Substitutions in a minibinder modelled against a Roadblock/LAMTOR2 domain

The binder covers a largely helical surface of a Roadblock/LAMTOR2 domain-containing protein from unclassified Planctomycetota, together with a neighboring strand and loops. Structures and outcomes alike are computed, so each verdict comes from modelling rather than an assay.

Target sequence: MNIYESLSSPSFTMNEQIARQVFDTVPEGGPLVLIMDRHGNRWPSNSDQFARLNISESLLEELCAKIDDGDEPIITQVHEYSIVAAGLATEQRDCGCILIAVPQSSPESTFSNVDLIEMLLGQFNVIARLIEKNNLLYEAQLRHYRVGAQSAIASN

Starting binder, 84 residues: MIIFRRRRMSKEKVKELLEPFKPGIKKFLKNLVYSSPAYKDESDDEKDDAADKLYDYYIEQQFDIFVNGDGKSYRIYFILERER

Backbone model:
Amino acid sequence: MNIYESLSSPSFTMNEQIARQVFDTVPEGGPLVLIMDRHGNRWPSNSDQFARLNISESLLEELCAKIDDGDEPIITQVHEYSIVAAGLATEQRDCGCILIAVPQSSPESTFSNVDLIEMLLGQFNVIARLIEKNNLLYEAQLRHYRVGAQSAIASN
Amino acid sequence: MIIFRRRRMSKEKVKELLEPFKPGIKKFLKNLVYSSPAYKDESDDEKDDAADKLYDYYIEQQFDIFVNGDGKSYRIYFILERER
Repeated sequence: MNIYESLSSPSFTMNEQIARQVFDTVPEGGPLVLIMDRHGNRWPSNSDQFARLNISESLLEELCAKIDDGDEPIITQVHEYSIVAAGLATEQRDCGCILIAVPQSSPESTFSNVDLIEMLLGQFNVIARLIEKNNLLYEAQLRHYRVGAQSAIASN
Repeated sequence: MIIFRRRRMSKEKVKELLEPFKPGIKKFLKNLVYSSPAYKDESDDEKDDAADKLYDYYIEQQFDIFVNGDGKSYRIYFILERER
């Protein structure tokens, strides 16, 4: 595999395998999490439970648009769930948006427990930075191999 | 729009909040190291040590965000959206 073929692949930013590993860091019984990228891909921590929330497509698009405009984090209400939405980014790139669904809660009661929610949001952003760091090391190894091959070709 | 502003946390509070996440984060970091091409020639003991160092980095980042950061890096403005 060469680096040019992988540069357009979502596996370097976010994919189902990476999203699953992120979800596995959430303690048992923790909140539902949804990761969305800028290309329309969505990764719910539990597809069946997220489908039951019945969050409209228009609401998801509105939340992402507000986050793009810098209105984050957002706390809003959908039925008996409080939804916290925020951006997901690393030092080098915008990875998209993350939503946390807190059952049996209002925006006000969710804010009163904000320390845990801020920890969770901070955790995901640090995880994204660690994934990026690992990907940059991998890309550097591939780049070193490619530069060596290009130098041999240029000598011809 | 209601904007909520948070104060910095104590180091003890951050450690308390991180404890439920510790097993999952340690598993994630181990998987990250073991799957990484950057560590492919390392022994299992060396990979485990690398994962432990990444955990220390993860903790340092959490402290930088919530204990040691300035208002800008700590500043998560919670915006309460009113129903339409």

The binder's two helices lie against a target helix that includes M119, Q123, V126, I127 and L130, while its second strand pairs with the target strand at I75. All substitutions are in the binder. Each mutant is made from, and compared with, the best design so far, called the incumbent.

1. L17N changes a first-helix leucine lying against target D115 and M119, and Q61M a second-helix glutamine that touches target V126 and hydrogen-bonds to R129. The doubly substituted form is predicted to perform better than the starting design and becomes the incumbent. N17 keeps only M119, while M61 rests on target V126, R129 and L130. The pose shifts, and binder Q62 gains a hydrogen bond to the backbone of target M119. A flexible nonpolar chain plausibly suits the valine and leucine here, although neither substitution can be credited separately.

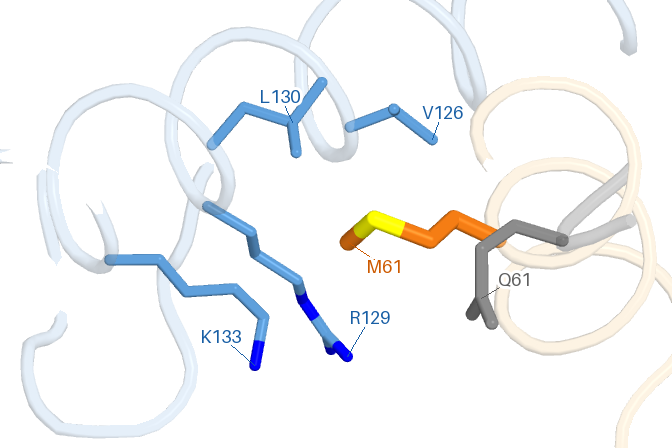
Q61M beside target V126, R129, L130 and K133, with the old side chain gray, the new one orange and target residues blue. In every panel, a dashed line is a polar contact in that particular model; the description keeps to bonds found in a majority of the models.

2. L18W replaces a first-helix leucine resting on target M119, and I65P a second-helix isoleucine against target V126 and R129. Once both are introduced, the binder is expected to be far weaker. The model cannot place it reliably. Proline removes a backbone hydrogen-bond donor from the helix and tryptophan may crowd M119, so either could be responsible.

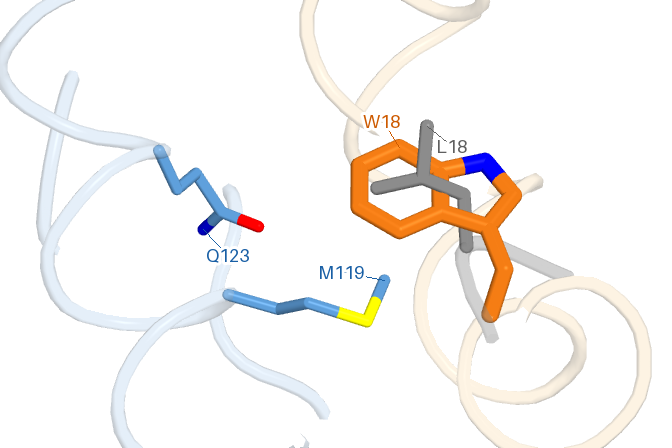
L18W with target M119 and Q123.

3. S35A alters a first-helix serine that grazes target N134, and I79M a second-strand isoleucine that, in the incumbent, contacts target P107 and E108. The pair is predicted to disfavor binding. A35 has no consistent contact. In a shifted pose, M79 reaches target L63, K66, I74 and T76 and forms backbone hydrogen bonds with I75 and T76. However, binder F78 loses its pairing with I75, and binder F4 leaves target F111. The strand appears to have changed register, trading old contacts for new ones.

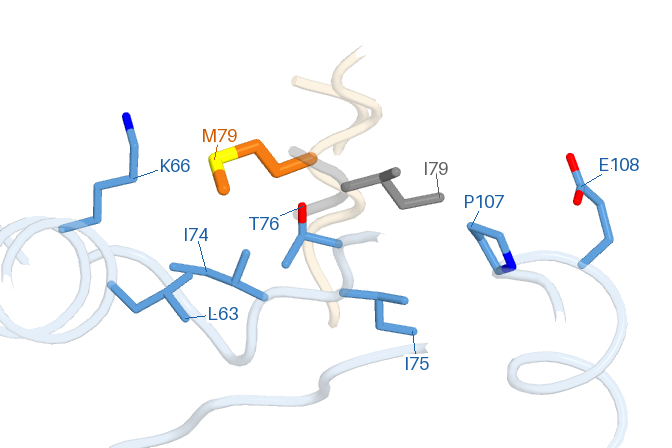
I79M with target L63, K66, I74, I75, T76, P107 and E108.

4. F4Q replaces a first-strand phenylalanine against target F111, and R82Q a loop arginine that touches target L59 and forms a salt bridge with E62. The computed effect on binding is unfavorable. Q4 makes no lasting contact, Q82 only brushes target T76, and binder F78 again loses its backbone pairing. An aromatic contact and a charge pair disappear together, and either loss could account for the decline.

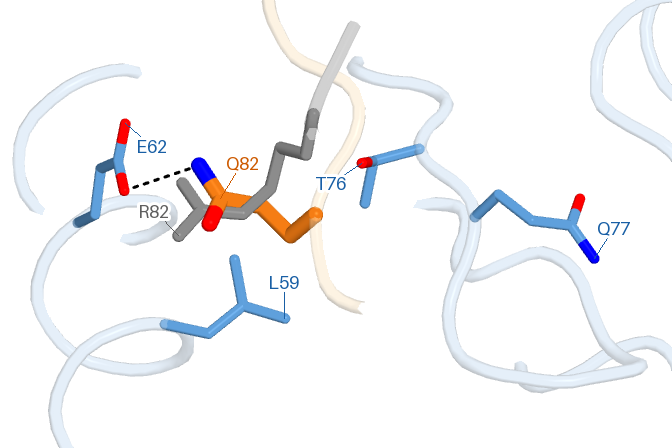
R82Q with target L59, E62, T76 and Q77.

5. I76M and Y77M change adjacent second-strand residues. The isoleucine skims target E72 and P73, whereas the tyrosine sits on target P73, I75 and F111 and hydrogen-bonds to E118. With both engineered in, the target is predicted to find an essentially unchanged partner, and the incumbent stays. M76 remains peripheral. M77 covers target P73, I75 and V114, which suggests that nonpolar packing can serve here without the hydroxyl's hydrogen bond.

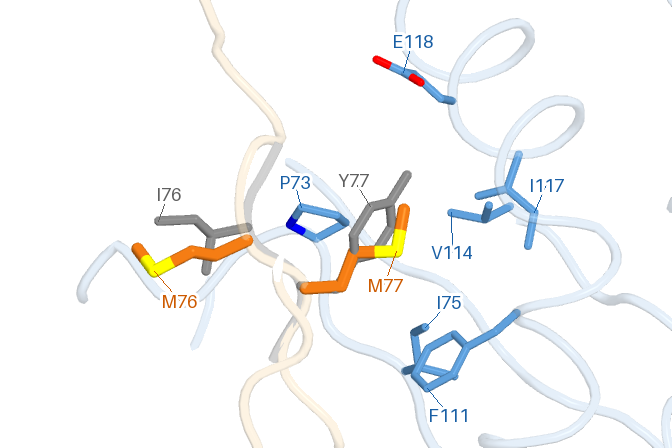
Y77M and I76M with target P73, I75, F111, V114, I117 and E118.

6. M1Q changes the N-terminal residue, which has no persistent target contact, and M61F the methionine spanning target V126, R129 and L130. This form performs worse than the incumbent in the prediction. Q1 also stays clear of the target, and F61 retains only V126. The pose moves, separating binder Y57 from target L130 and binder F21 from target Q123. A rigid ring may follow this surface less well than methionine, though M1Q could contribute.

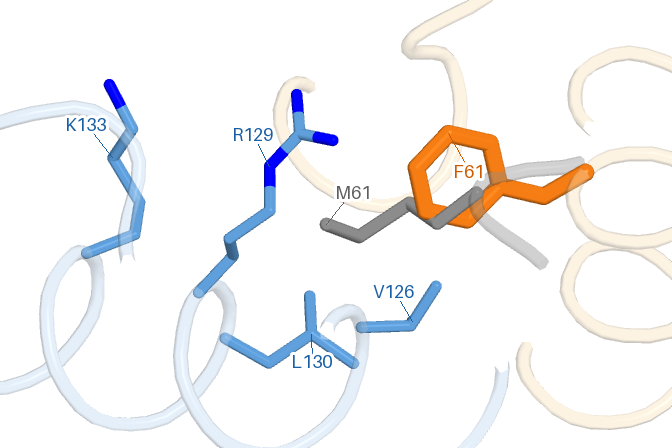
M61F with target V126, R129, L130 and K133.

7. F28W enlarges a first-helix phenylalanine seated among target Q21, I127, L130 and I131. With this substitution, the binder is predicted to become much weaker. No dependable pose emerges. Since nothing else was changed, position 28 is implicated directly, and the likely explanation is a snug, mostly nonpolar site that cannot accept the larger indole.

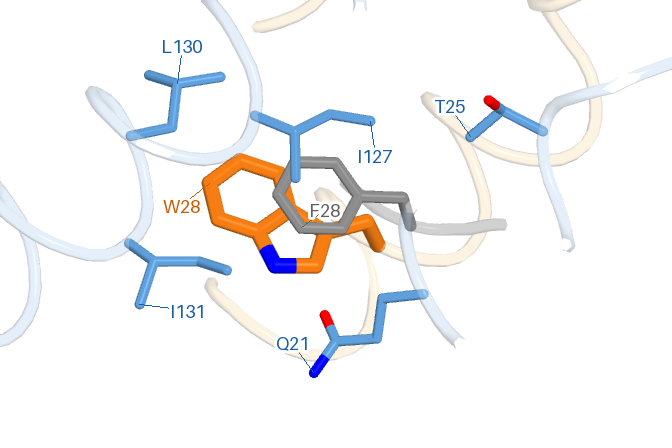
F28W laid onto the earlier design's pose, with target Q21, T25, I127, L130 and I131.

8. N17E places a negative charge where asparagine contacts target M119. Q62N shortens a second-helix glutamine that lies on target G122 and hydrogen-bonds to the backbone of M119 and Q123. Together they disfavor binding in the model. E17 still contacts M119, but N62 loses those hydrogen bonds and only skims target M119, G122, Q123 and V126. Asparagine seems too short for the gap, and E17 may also be unwelcome near acidic target D115.

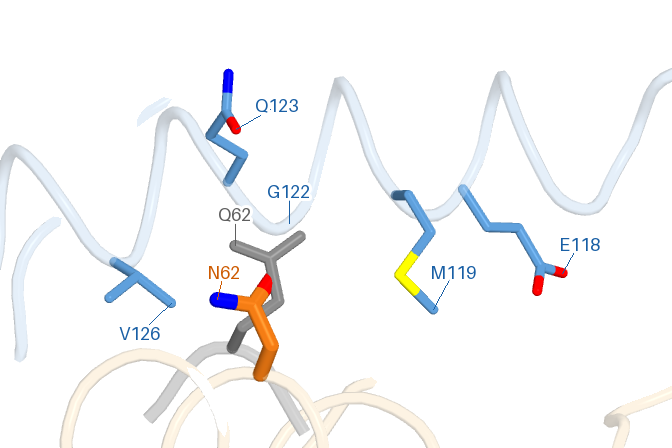
Q62N with target E118, M119, G122, Q123 and V126.

9. F28Y adds a hydroxyl to the ring that contacts target Q21, I127, L130 and I131. The predicted effect is strongly unfavorable. The binder's placement becomes uncertain. Tyrosine and tryptophan both add size and a polar group, so their shared outcome suggests a site with little spare room or no partner for a buried hydrogen-bond donor.

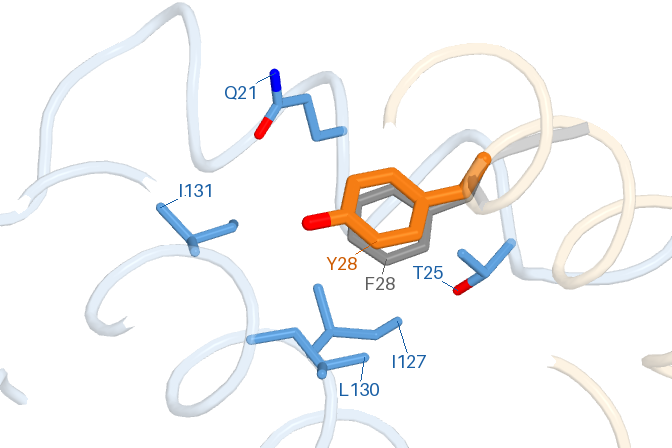
F28Y with target Q21, T25, I127, L130 and I131.

10. F28Y, at the same site, is combined with Y58F, which removes the hydroxyl from a second-helix tyrosine lying across target Q123, V126, I127 and L130. If both are built in, the target is expected to find a far looser partner. Again the model settles on no trustworthy arrangement. F28Y did this alone, so the mutant shows only that Y58F does not rescue it.

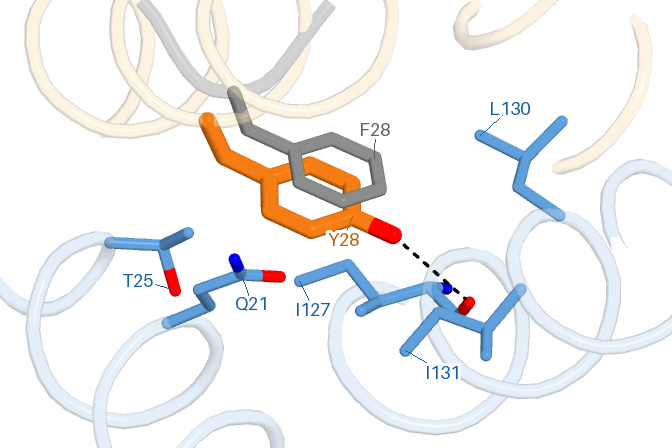
F28Y in the double mutant, with target Q21, T25, I127, L130 and I131.

11. A38I enlarges a loop alanine touching target L137, and Y58I replaces the tyrosine over target Q123, V126, I127 and L130. Against the target, this form is computed to perform far worse than the incumbent. The complex cannot be modelled with confidence. Isoleucine probably cannot cover the area of the tyrosine ring, but branching close to the backbone at position 38 might also strain the loop.

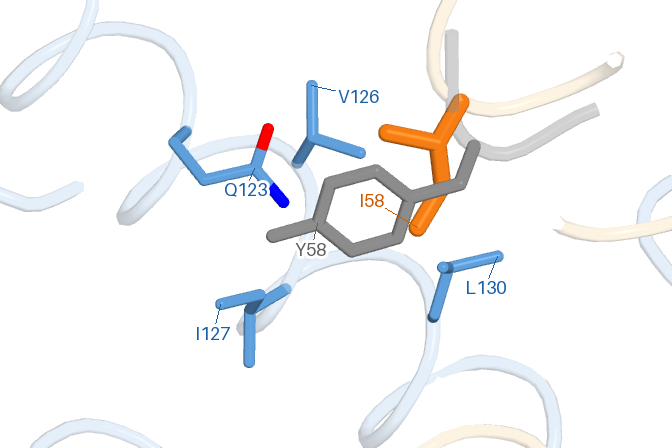
Y58I with target Q123, V126, I127 and L130.

12. M9L changes a loop methionine that reaches target D115 and M119, and I25A trims a first-helix isoleucine against target Q123. Once both are introduced, the modelled binder is weaker. L9 makes only glancing contact with M119, as does A25 with Q123. In the altered pose, binder Q62 loses its hydrogen bond to the backbone of target M119. Both side chains have less reach, which likely loosens the packing despite some gains elsewhere.

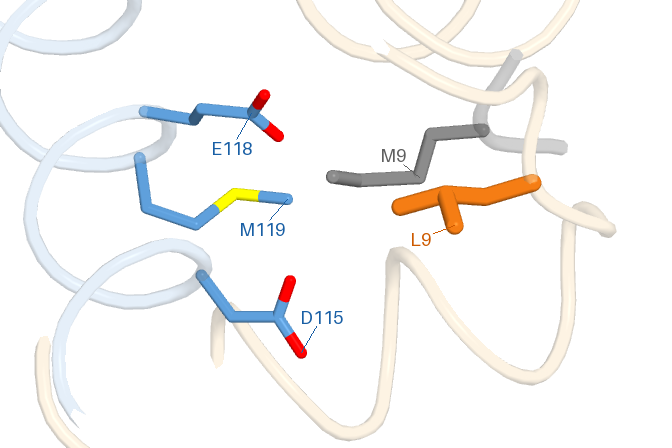
M9L with target D115, E118 and M119.

13. P20I replaces a first-helix proline that only grazes target P27. The substitution is predicted to favor binding strongly, and the mutant becomes the incumbent. I20 now rests against P27. As the pose adjusts, binder F21 gains target M119, binder I25 gains target I127 and binder F28 gains target T25, although binder Y58 leaves target I127 and L130. Isoleucine offers more nonpolar surface and restores a backbone NH, which may help the whole helix seat itself.

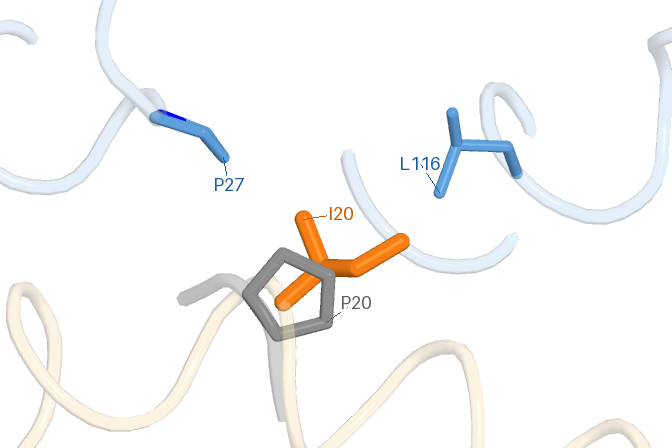
P20I with target P27 and L116.

14. F21Y adds a hydroxyl to a first-helix ring surrounded by target P27, L116, M119, L120 and Q123. Y57W enlarges a second-helix tyrosine against target L130 and K133. The computed effect is strongly unfavorable. Y21 keeps its neighbors and even hydrogen-bonds to the backbone of target L116, while W57 retains only L130. The pose shifts, and binder A38 loses target Y138 and Q141. A hydroxyl in nonpolar surroundings or the bulky indole may displace the binder, and the new hydrogen bond evidently does not compensate.

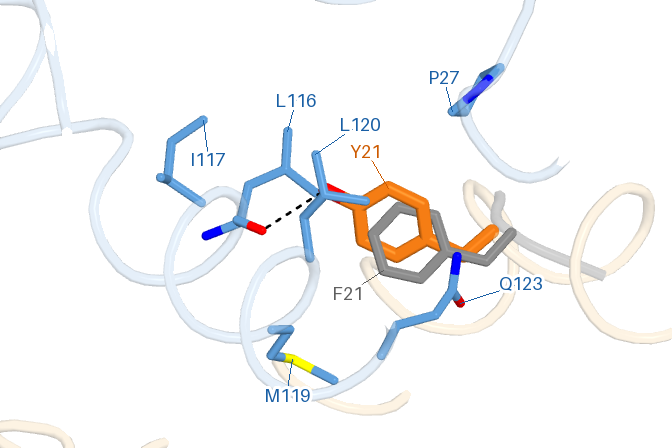
F21Y with target P27, L116, I117, M119, L120 and Q123.

15. N31H changes a first-helix asparagine at the fringe of target Q21, and S36V a loop serine hydrogen-bonded to target N134. With these in place, the target is predicted to find a much looser partner. H31 brushes target I3 and Q21, and V36, having no hydroxyl, merely skims N134. The binder repositions, its F28 leaving target Q21 and its A38 leaving target L137 and Y138. The serine may anchor this loop, but its role is not separated from that of N31H.

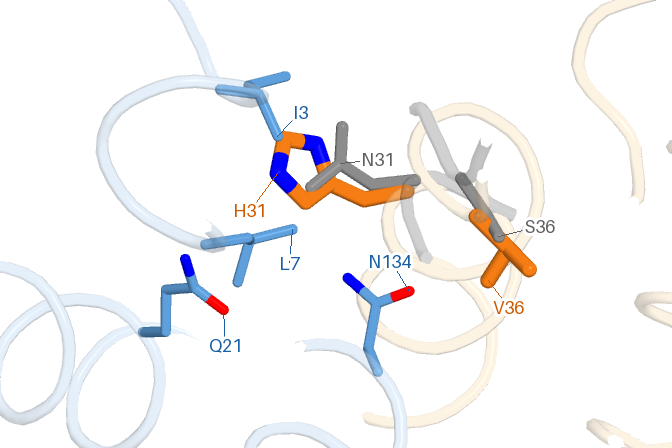
S36V and N31H, with the old binder laid onto the new pose, beside target I3, L7, Q21 and N134.

16. Q62M replaces the glutamine that now contacts target M119 and hydrogen-bonds to its backbone. This form is predicted to outperform the incumbent and takes its place. After a shift in pose, M62 lies along target M119, G122 and Q123. Glycine leaves an open patch on the target helix, which a long nonpolar chain can plausibly fill well enough to outweigh the lost hydrogen bond. The earlier result with the shorter asparagine is consistent with a need for reach.

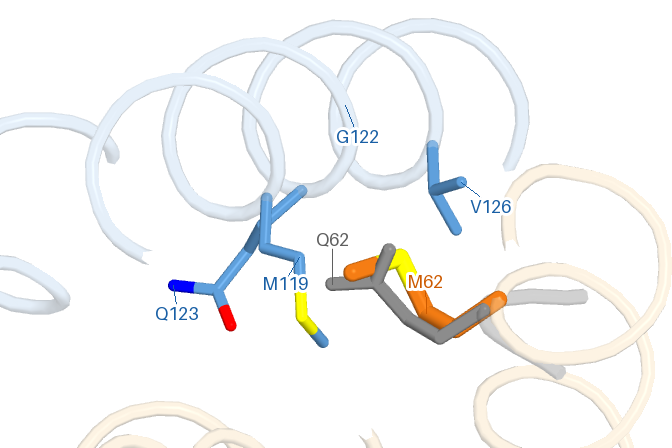
Q62M with target M119, G122, Q123 and V126.

17. A38L enlarges the loop alanine, which contacts target L137 and Y138 and hydrogen-bonds through its backbone to Q141. The modelled binder becomes neither tighter nor weaker, and the substitution is not retained. L38 touches L137 alone, so its added nonpolar surface may just offset the lost contacts.

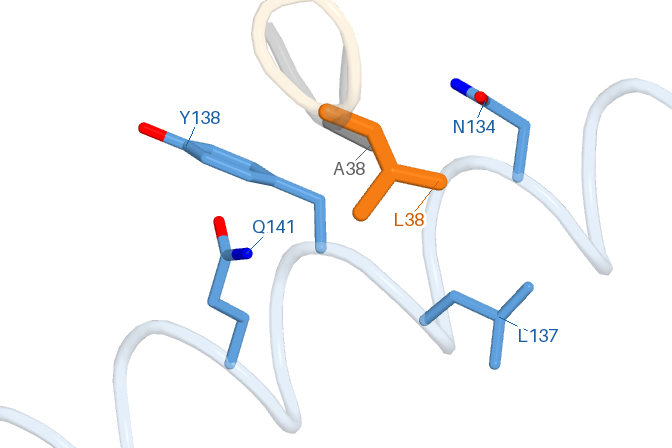
A38L with target N134, L137, Y138 and Q141.

18. R75H changes a second-strand arginine in light contact with target E72, P73 and E118. Its predicted influence on binding is neutral, and the incumbent stands. H75 still skims E72 and P73 but no longer reaches E118. The arginine apparently contributes little in this pose, despite its acidic neighbors.

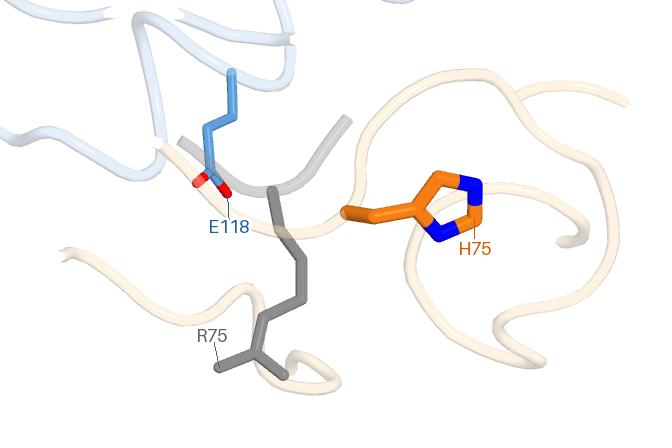
R75H with target E118.

19. M1G removes the N-terminal side chain, which has no regular target contact, and A38L again replaces the alanine beside target L137, Y138 and Q141. The predicted effect is favorable, and both substitutions are carried forward. G1 stays off the target, while L38 now covers both L137 and Y138. In the shifted pose, binder R6 hydrogen-bonds to the backbone of target F111, binder R75 forms a salt bridge with target E118, and binder Y77 gains target P73. A38L alone was neutral, so M1G appears to matter, at least in this combination, although its own contacts do not explain why.

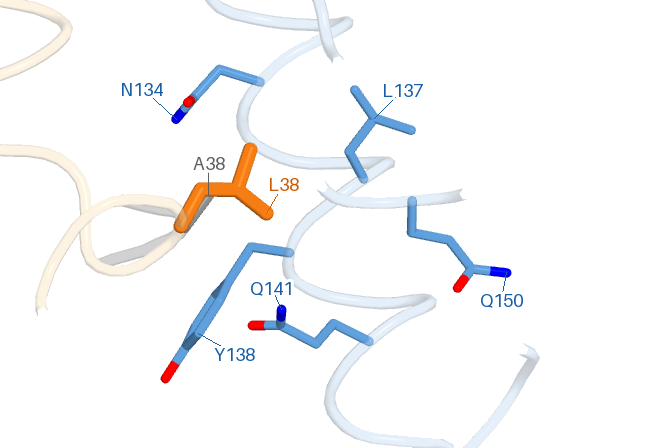
A38L in the double mutant, with target N134, L137, Y138, Q141 and Q150.

This last mutant is the best design overall, carrying M1G, L17N, P20I, A38L, Q61M and Q62M. It is predicted to bind far better than the starting design, and its interface is modelled with confidence.

Final binder: GIIFRRRRMSKEKVKENLEIFKPGIKKFLKNLVYSSPLYKDESDDEKDDAADKLYDYYIEMMFDIFVNGDGKSYRIYFILERER

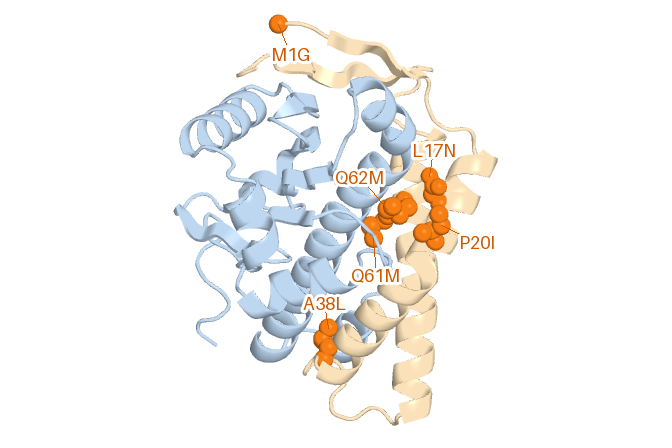
The whole final complex, with the target pale blue, the binder pale orange and side chains that differ from the start shown as orange spheres.

The predictions favor close, mainly nonpolar packing along the target helix from L116 to Y138. Binder F28 belongs against target I127 and I131, and binder F21 among target P27, L116, M119 and L120. Isoleucine is preferred to proline at binder position 20, beside target P27. Long, flexible methionine suits position 62, over target G122, and probably position 61, over target V126 and L130. On the less direct evidence of paired substitutions, the models also favor keeping binder M9, L18, I25, Y57 and Y58, the hydrogen bond from binder S36 to target N134, and the backbone pairing of binder F78 with target I75. Binder positions 38 and 75 to 77 tolerate some change.

The clearest substitutions to avoid are tyrosine and tryptophan at binder position 28. Proline within the helices, larger or more polar rings at closely packed sites, and shorter side chains at positions 25, 58 and 62 also accompany weaker predicted binding. Across these models, a side chain's fit to the surface appears to matter more than an added hydrogen bond.